Researcher: The target is a bacterial cupin domain-containing protein. Its site combines a patch of beta strands with neighbouring loops, and we start from an 87-residue minibinder.

Target: MSTEFSKGKVAIVGQSEDLNWFNTLPGEQMAIRVHSRDVGGAFTIIEVRVPPFIGPPLHYHEEREEIFEVLEGRFRFHCAGEEFEVTPGRSVVVPRNSVHGWVNLGPEAARLLFTFVSLINHSKQMKR

Starting binder: MKVILEVEDDKLLVDLDKVKEKDGYFKEIDVEVIKGKGKYKAIVKVFKDEDGNLILLYVEVKRLDKNKEYIVSYDFKTKKQELNQII

Here is the predicted structure of the unmutated complex.
Amino acid sequence: MSTEFSKGKVAIVGQSEDLNWFNTLPGEQMAIRVHSRDVGGAFTIIEVRVPPFIGPPLHYHEEREEIFEVLEGRFRFHCAGEEFEVTPGRSVVVPRNSVHGWVNLGPEAARLLFTFVSLINHSKQMKR
Amino acid sequence: MKVILEVEDDKLLVDLDKVKEKDGYFKEIDVEVIKGKGKYKAIVKVFKDEDGNLILLYVEVKRLDKNKEYIVSYDFKTKKQELNQII
Repeated sequence: MSTEFSKGKVAIVGQSEDLNWFNTLPGEQMAIRVHSRDVGGAFTIIEVRVPPFIGPPLHYHEEREEIFEVLEGRFRFHCAGEEFEVTPGRSVVVPRNSVHGWVNLGPEAARLLFTFVSLINHSKQMKR
Repeated sequence: MKVILEVEDDKLLVDLDKVKEKDGYFKEIDVEVIKGKGKYKAIVKVFKDEDGNLILLYVEVKRLDKNKEYIVSYDFKTKKQELNQII
């Protein structure tokens, strides 16, 4: 945990250039903008570049919230049986235990930010 | 079908018959470690082609003893794994 971050004295400026991109789904790439180790385990922020008509299958997480913000393009989100379209300027918060997924509606590649917190760190931090 | 994934110096054995829940949704599972000392949970997402052939695993892996998380992709055609730490 960064001592300066936990004291509330130093801002953390996430990366937006010279990112280290890695492959995930076919044609999809992710890059970390803010790594959890730099914010005391509080969250991770990842940029996702998504080819047309690509998205994860339906799934859920038991002990974390996920925040999505569309930077470019159009996505269809599914959450708890409801579907809705999301475009730039809107945020989506997926509650824990909610079955969800999303897909780039195309026809162009799209970009979104994906923010989450690992509950592994939360359970140990809660003891304090 | 069982697949071996590598995370750092550990080898994880994943049974693809046990990665989905009752309604077909992918769920978090406890992962058997066949080499190494880590303790892991994972969500193993399985991608198949139109004929049902395995194409890719997309795995979110939590290492509980070190508070780390990774995204692992495993390509069934090349049998190559990519691992990227995200926590």

What does the site offer?

Modeller: The target's strands present hydrophobic residues such as Phe22, Leu25, Met30, Ile46 and Phe116, while its loop from Pro56 to Arg64 runs from prolines through histidines to charged residues. Every structure here, and every gain, loss or tie, is a computational estimate rather than a measurement.

Researcher: Would ordering F26Y+S73V+I87L give me a better binder?

Modeller: Yes, a better one is predicted. Binder Tyr26 keeps the phenylalanine's contact with target Pro57, adds His59, and pairs its backbone with Leu58 and Tyr60. Binder Val73 rests on target Thr24, which serine only grazed, and binder Leu87 adds target Ser36 to its Phe116 contact. Any of these could help, and all three enter the current lead.

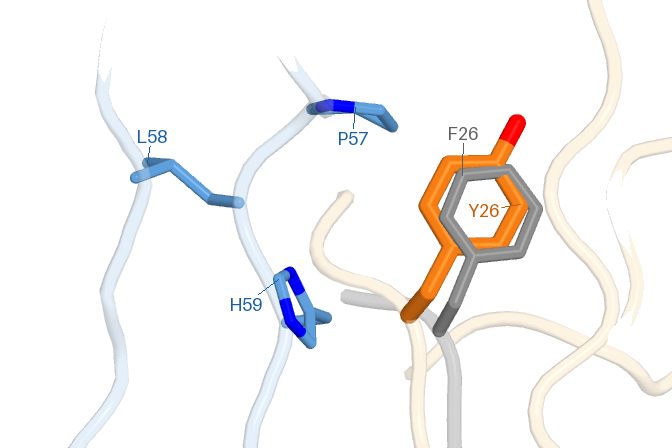
F26Y beside target Pro57, Leu58 and His59, with the old side chain gray, the new one orange and target residues blue. Here and below, any dashes link polar atoms that lie close in one sampled model; some don't hold up in repeat predictions, and the text doesn't count them.

Researcher: Tell me whether Y26G+V73S+L87I affects binding.

Modeller: It seems to: predicted binding weakens sharply, with no reliable placement of the binder. This is simply the starting design with glycine at binder position 26, so I suspect the missing ring against target Pro57, along with glycine's flexibility.

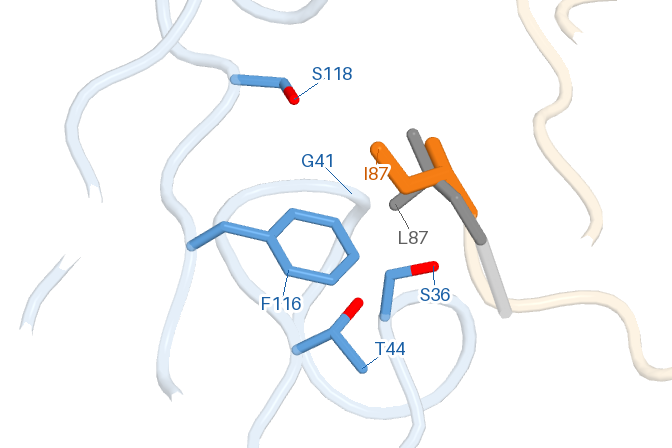
L87I among target Ser36, Thr44, Phe116 and Ser118.

Researcher: With E21Q+F47D+I71M, would the complex be more or less stable?

Modeller: Less stable, as modelled. Binder Gln21 keeps the hydrogen bond to target Tyr60, and binder Met71 adds target Phe22 to its Met30 contact. But binder Phe47 covered target Leu25 and Pro57, whereas aspartate just brushes Pro26. Replacing that hydrophobic cover with a charge is the likeliest cost.

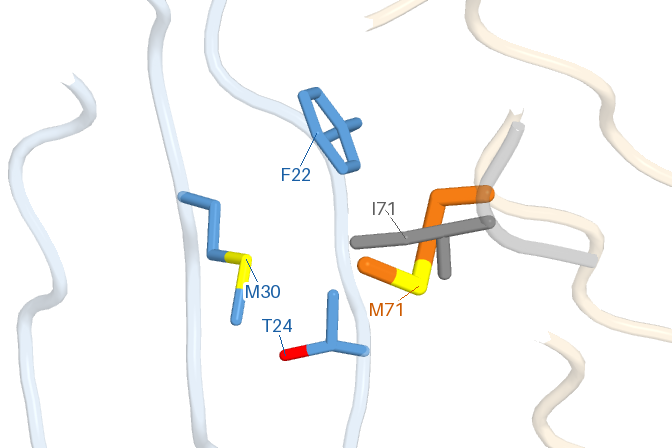
I71M near target Phe22, Thr24 and Met30.

Researcher: Should L56A+I86M be considered a downgrade?

Modeller: Yes, a large predicted downgrade, without a trustworthy complex. Binder Leu56 lay against target Pro26, while binder Ile86 touched target Ile46 and Phe116 and made a backbone hydrogen bond to Thr44. Alanine may be too short, or methionine a poor substitute for a branched strand residue.

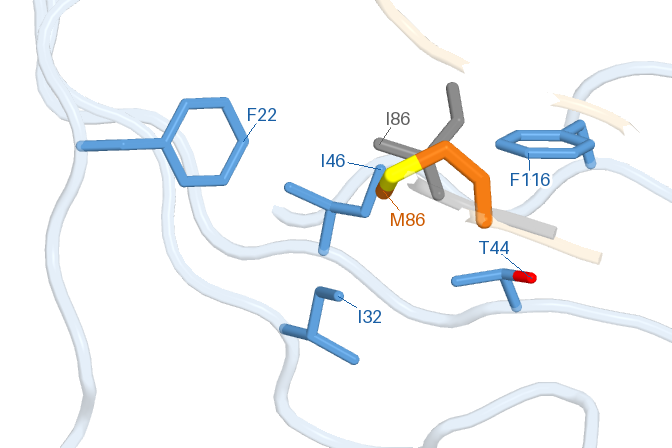
I86M among target Ile32, Thr44, Ile46 and Phe116.

Researcher: Would K45N+I71Q+E82Y give me a better binder?

Modeller: No, it is predicted to be far worse, and its position is unresolved. Binder Lys45 lay along target Pro57 and His59, and binder Ile71 against target Met30, so both polar replacements plausibly give up nonpolar contact. Binder Glu82 had no consistent partner.

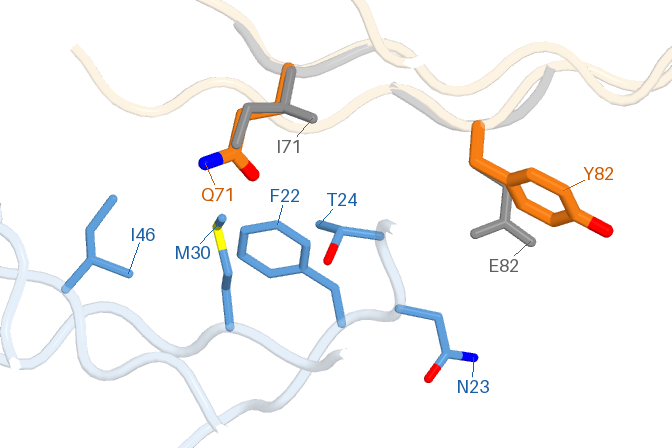
I71Q and E82Y, laid onto the earlier design's pose, near target Phe22, Thr24, Met30 and Ile46.

Researcher: Does K27G+I43Y affect binding?

Modeller: It appears to: computed binding is much weaker, with no dependable arrangement. Binder Lys27 leaned on target Tyr60, and binder Ile43 on target His59 and His61. Glycine removes a side chain and tyrosine may crowd the histidines, but this round cannot separate those effects.

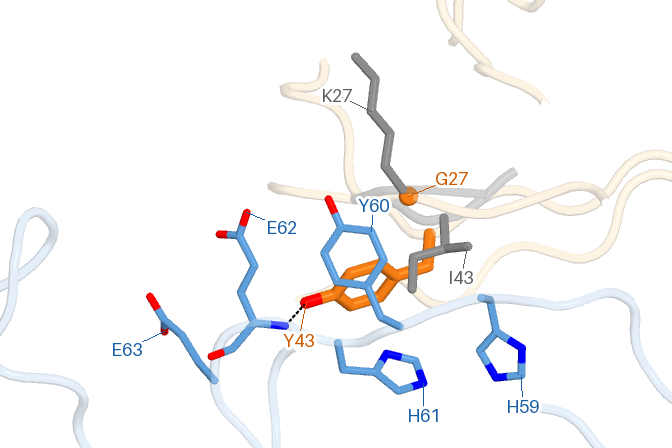
I43Y and K27G along the target loop from His59 to Glu63.

Researcher: Would E28R+K45N make the complex more or less stable?

Modeller: Much less stable in the prediction, which finds no convincing fit. Arginine should relieve the repulsion between binder Glu28 and target Glu62. Yet both variants containing binder Asn45 fare badly, suggesting it is too short and polar for target Pro57 and His59, though it never appears alone.

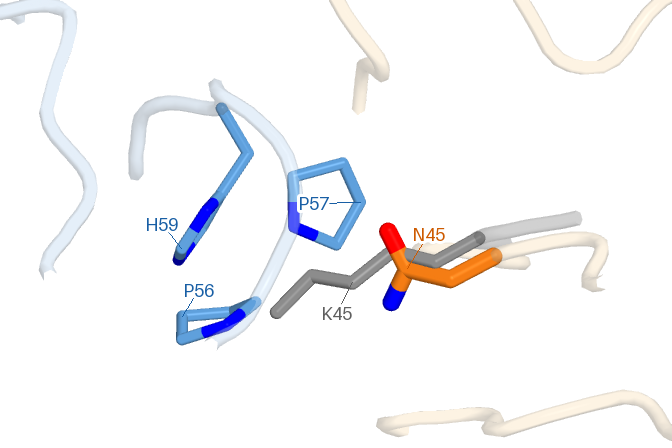
K45N beside target Pro56, Pro57 and His59.

Researcher: Is K45F+L56Q a downgrade from the current lead?

Modeller: No, a predicted upgrade, and both edits carry forward. Binder Phe45 keeps the lysine's contacts with target Pro57 and His59 and adds Pro56; aromatic faces generally suit proline rings. Binder Gln56 retains leucine's contact with target Pro26 and adds a hydrogen bond to the Thr24 backbone. Binder Phe47 also shifts from target Pro57 to Pro26. Either edit could account for the gain.

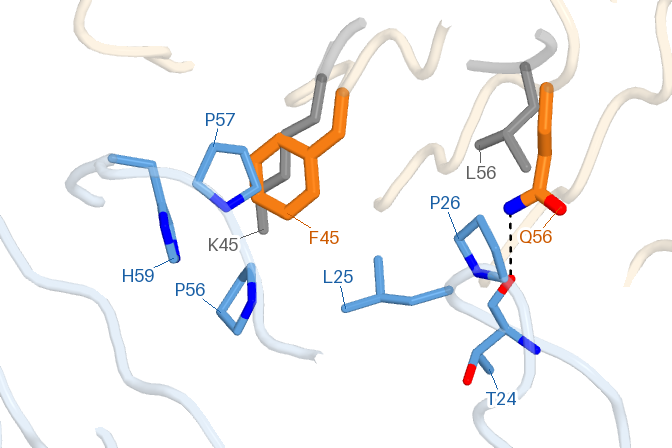
K45F and L56Q with target Thr24 to Pro26, Pro56, Pro57 and His59.

Researcher: Would ordering K62R+N67Q get me a better binder?

Modeller: No, an equivalent one is expected, so the current lead stays. Binder Arg62 forms a salt bridge with target Glu63, which lysine scarcely reached, while binder position 67 has no regular contact either way. A new salt bridge need not pay, perhaps because water competes for the charges.

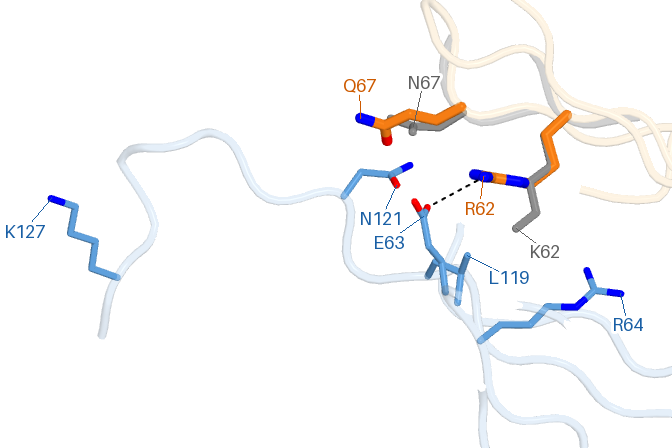
N67Q and K62R with target Glu63, Arg64, Leu119 and Asn121.

Researcher: Tell me whether Y58I+L64F changes binding.

Modeller: It seems to: modelled binding weakens. Binder Ile58 still touches target Thr24 and Leu25, and binder Phe64 gains only a glancing contact with target His122. However, binder Gln56 loses its hydrogen bond and binder Phe45 loses target Pro56. The tyrosine ring may help seat those neighbours.

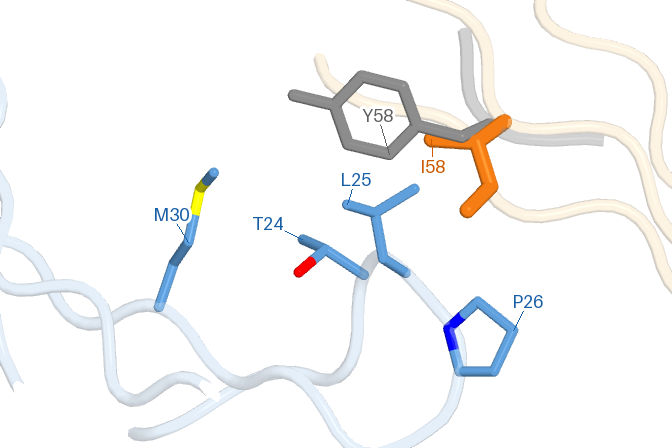
Y58I near target Thr24, Leu25, Pro26 and Met30.

Researcher: If E21K+Y26N went in, would the complex be more or less stable?

Modeller: Less stable, by prediction. Binder Lys21 loses glutamate's hydrogen bond to target Tyr60. Binder Asn26 keeps target His59 and the Tyr60 backbone bond, but loses Pro57 and the Leu58 backbone bond. Both edits appear to loosen the hold on this loop.

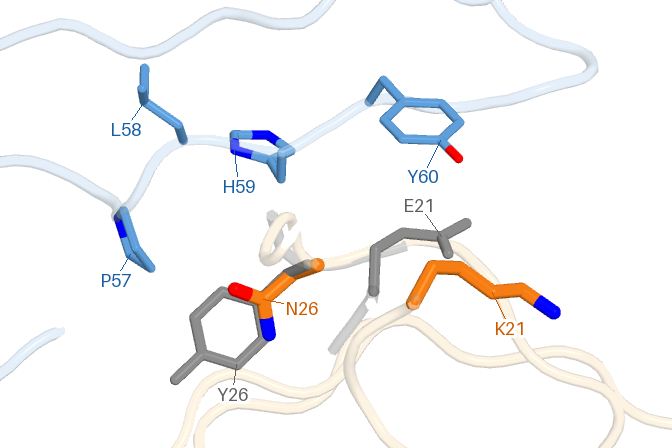
Y26N and E21K beside target Pro57 to Tyr60.

Researcher: Should E28A+Y58A count as a downgrade?

Modeller: Yes, a severe predicted one, with no credible bound structure. Alanine at binder position 28 removes an unfavorable charge near target Glu62, so suspicion falls on binder position 58, where a methyl group can hardly replace tyrosine's cover of target Thr24 and Leu25.

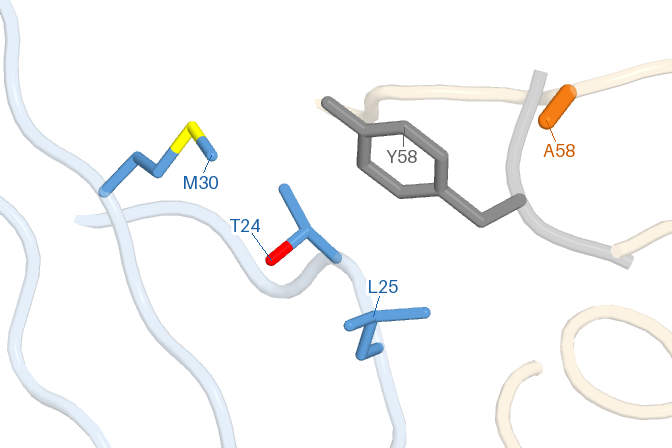
Y58A beside target Thr24, Leu25 and Met30.

Researcher: Would Y26L+F45Y give me a better binder?

Modeller: No, a worse one is predicted. Binder Leu26 keeps target Pro57 and the Leu58 backbone bond, but loses His59 and the Tyr60 backbone bond. Binder Tyr45 gains a hydrogen bond to target His59 and loses Pro56. The new bond apparently does not offset the lost contacts.

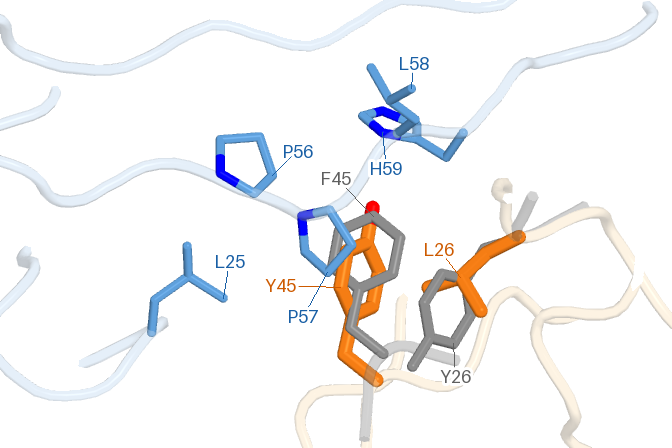
Y26L and F45Y around target Pro56 to His59.

Researcher: Does Q56L+E60K affect binding?

Modeller: Apparently so: predicted binding falls steeply. Binder Leu56 keeps target Pro26 but cannot make glutamine's hydrogen bond. Binder Lys60 bonds to target His61, yet replaces a salt bridge to Arg64 with repulsion. Since earlier leads tolerated the leucine, the charge reversal looks the larger cost.

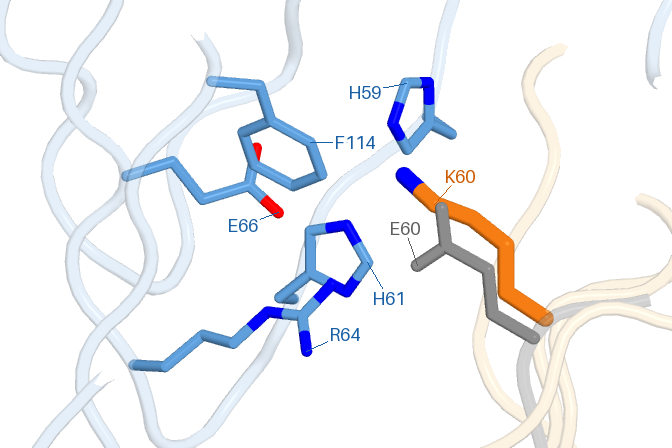
E60K near target His59, His61, Arg64 and Glu66.

Researcher: With Q56Y+L87N, is the complex more or less stable?

Modeller: It is computed to be less stable. Binder Tyr56 touches target Leu25 and Pro26 but gives up the Thr24 backbone bond. Binder Asn87 hydrogen-bonds to target Ser36 while losing leucine's contacts with Phe116 and Ser118. Either loss could matter, despite a new salt bridge from binder Lys27 to target Glu62.

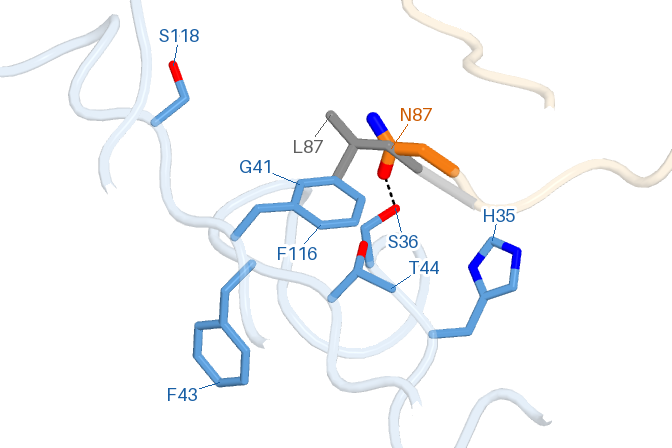
L87N among target Ser36, Thr44, Phe116 and Ser118.

Researcher: Would E28K+L87Q be a downgrade?

Modeller: No, a predicted upgrade, and it becomes the current lead. Binder Lys28 exchanges repulsion from target Glu62 for a salt bridge with Glu63, though it sits near Arg64, and binder Lys27 pairs with target Glu62. Binder Gln87 loses the target serines but, unlike asparagine, still reaches Phe116. Better charge matching is plausible, although neither edit is isolated.

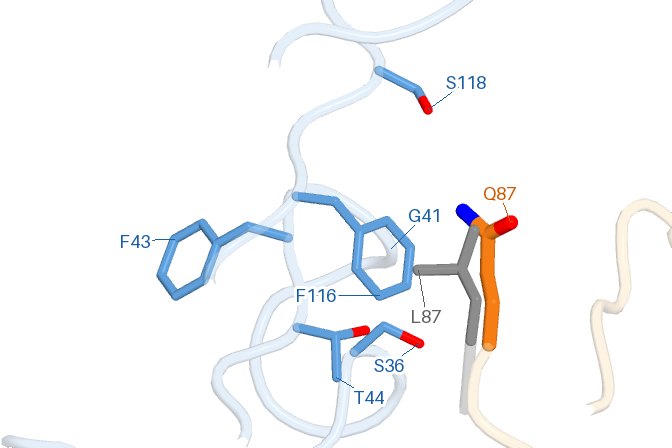
L87Q among target Ser36, Thr44, Phe116 and Ser118.

Researcher: Would ordering K28E+Q56F give me a better binder?

Modeller: No, a far worse one is expected. Binder Glu28 loses the bridge to target Glu63 and again faces Glu62. Binder Phe56 touches target Leu25 and Pro26 but lacks the Thr24 backbone bond, and binder Phe45 slips off target Pro56. The previous lead also had that glutamate, so the phenylalanine probably shares the cost.

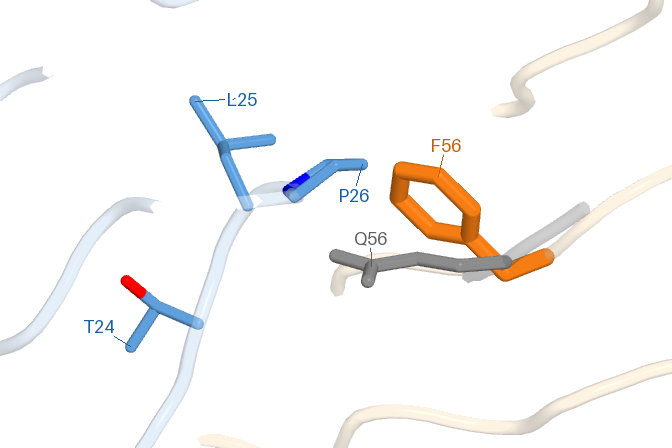
Q56F beside target Thr24, Leu25 and Pro26.

Researcher: Tell me whether Y26I+Y58V affects binding.

Modeller: It seems to: predicted binding weakens greatly. Binder Ile26 retains only the backbone bond to target Leu58, losing Pro57, His59 and Tyr60. Binder Val58 still meets target Thr24 and Leu25, but binder Phe45 loses target Pro56, as it does alongside Ile58. Small branched side chains seem poor replacements for these rings.

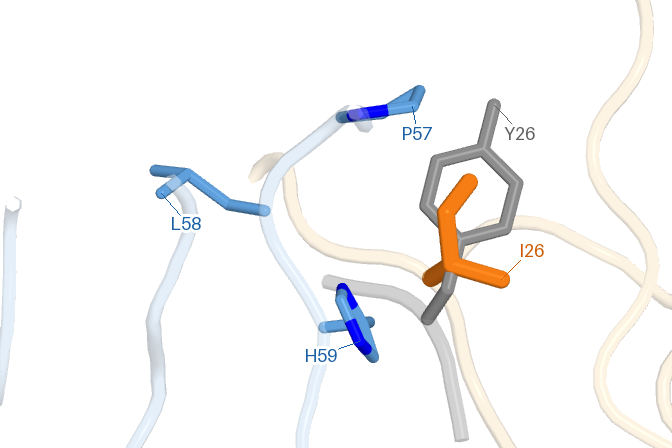
Y26I beside target Pro57, Leu58 and His59.

Researcher: Which design is best overall?

Modeller: The current lead, carrying F26Y+E28K+K45F+L56Q+S73V+I87Q relative to the start. It is predicted to bind far better than the starting design, with a confidently modelled interface.

Final binder: MKVILEVEDDKLLVDLDKVKEKDGYYKKIDVEVIKGKGKYKAIVFVFKDEDGNLIQLYVEVKRLDKNKEYIVVYDFKTKKQELNQIQ

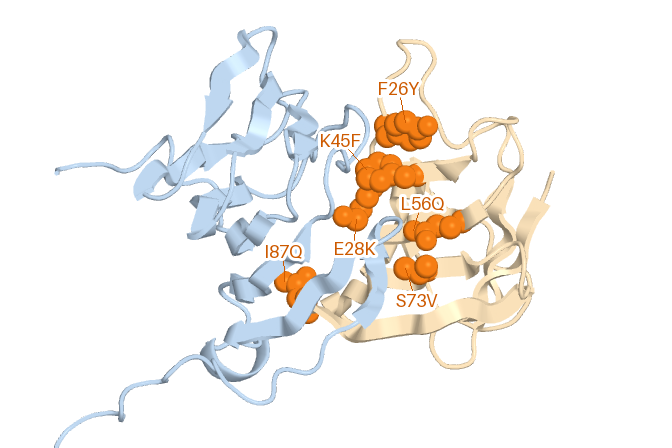
The whole final complex, with the target pale blue, the binder pale orange and side chains that differ from the start as orange spheres.

Researcher: What does this target want from a binder?

Modeller: With the caution that edits always come in groups, the predictions favor aromatic rings against the target's proline-bearing loop: binder Tyr26 on Pro57 and His59, with backbone bonds to Leu58 and Tyr60, and binder Phe45 across Pro56, Pro57 and His59. Around target Thr24 to Pro26, they favor binder Phe47 and Tyr58 for cover and Gln56 for its hydrogen bond.

On the target's strands, they favor keeping binder Ile71, Val73 and Ile86 for hydrophobic contact, with a side chain at binder position 87 long enough to reach target Phe116. For charge, they favor binder Lys27 and Lys28 facing target Glu62 and Glu63, and binder Glu60 facing target Arg64.

The predictions argue against shrinking the binder's rings at 26, 47 or 58, placing asparagine at 45 or an aromatic at 56, putting glycine at 26 or 27, and making position 60 positive.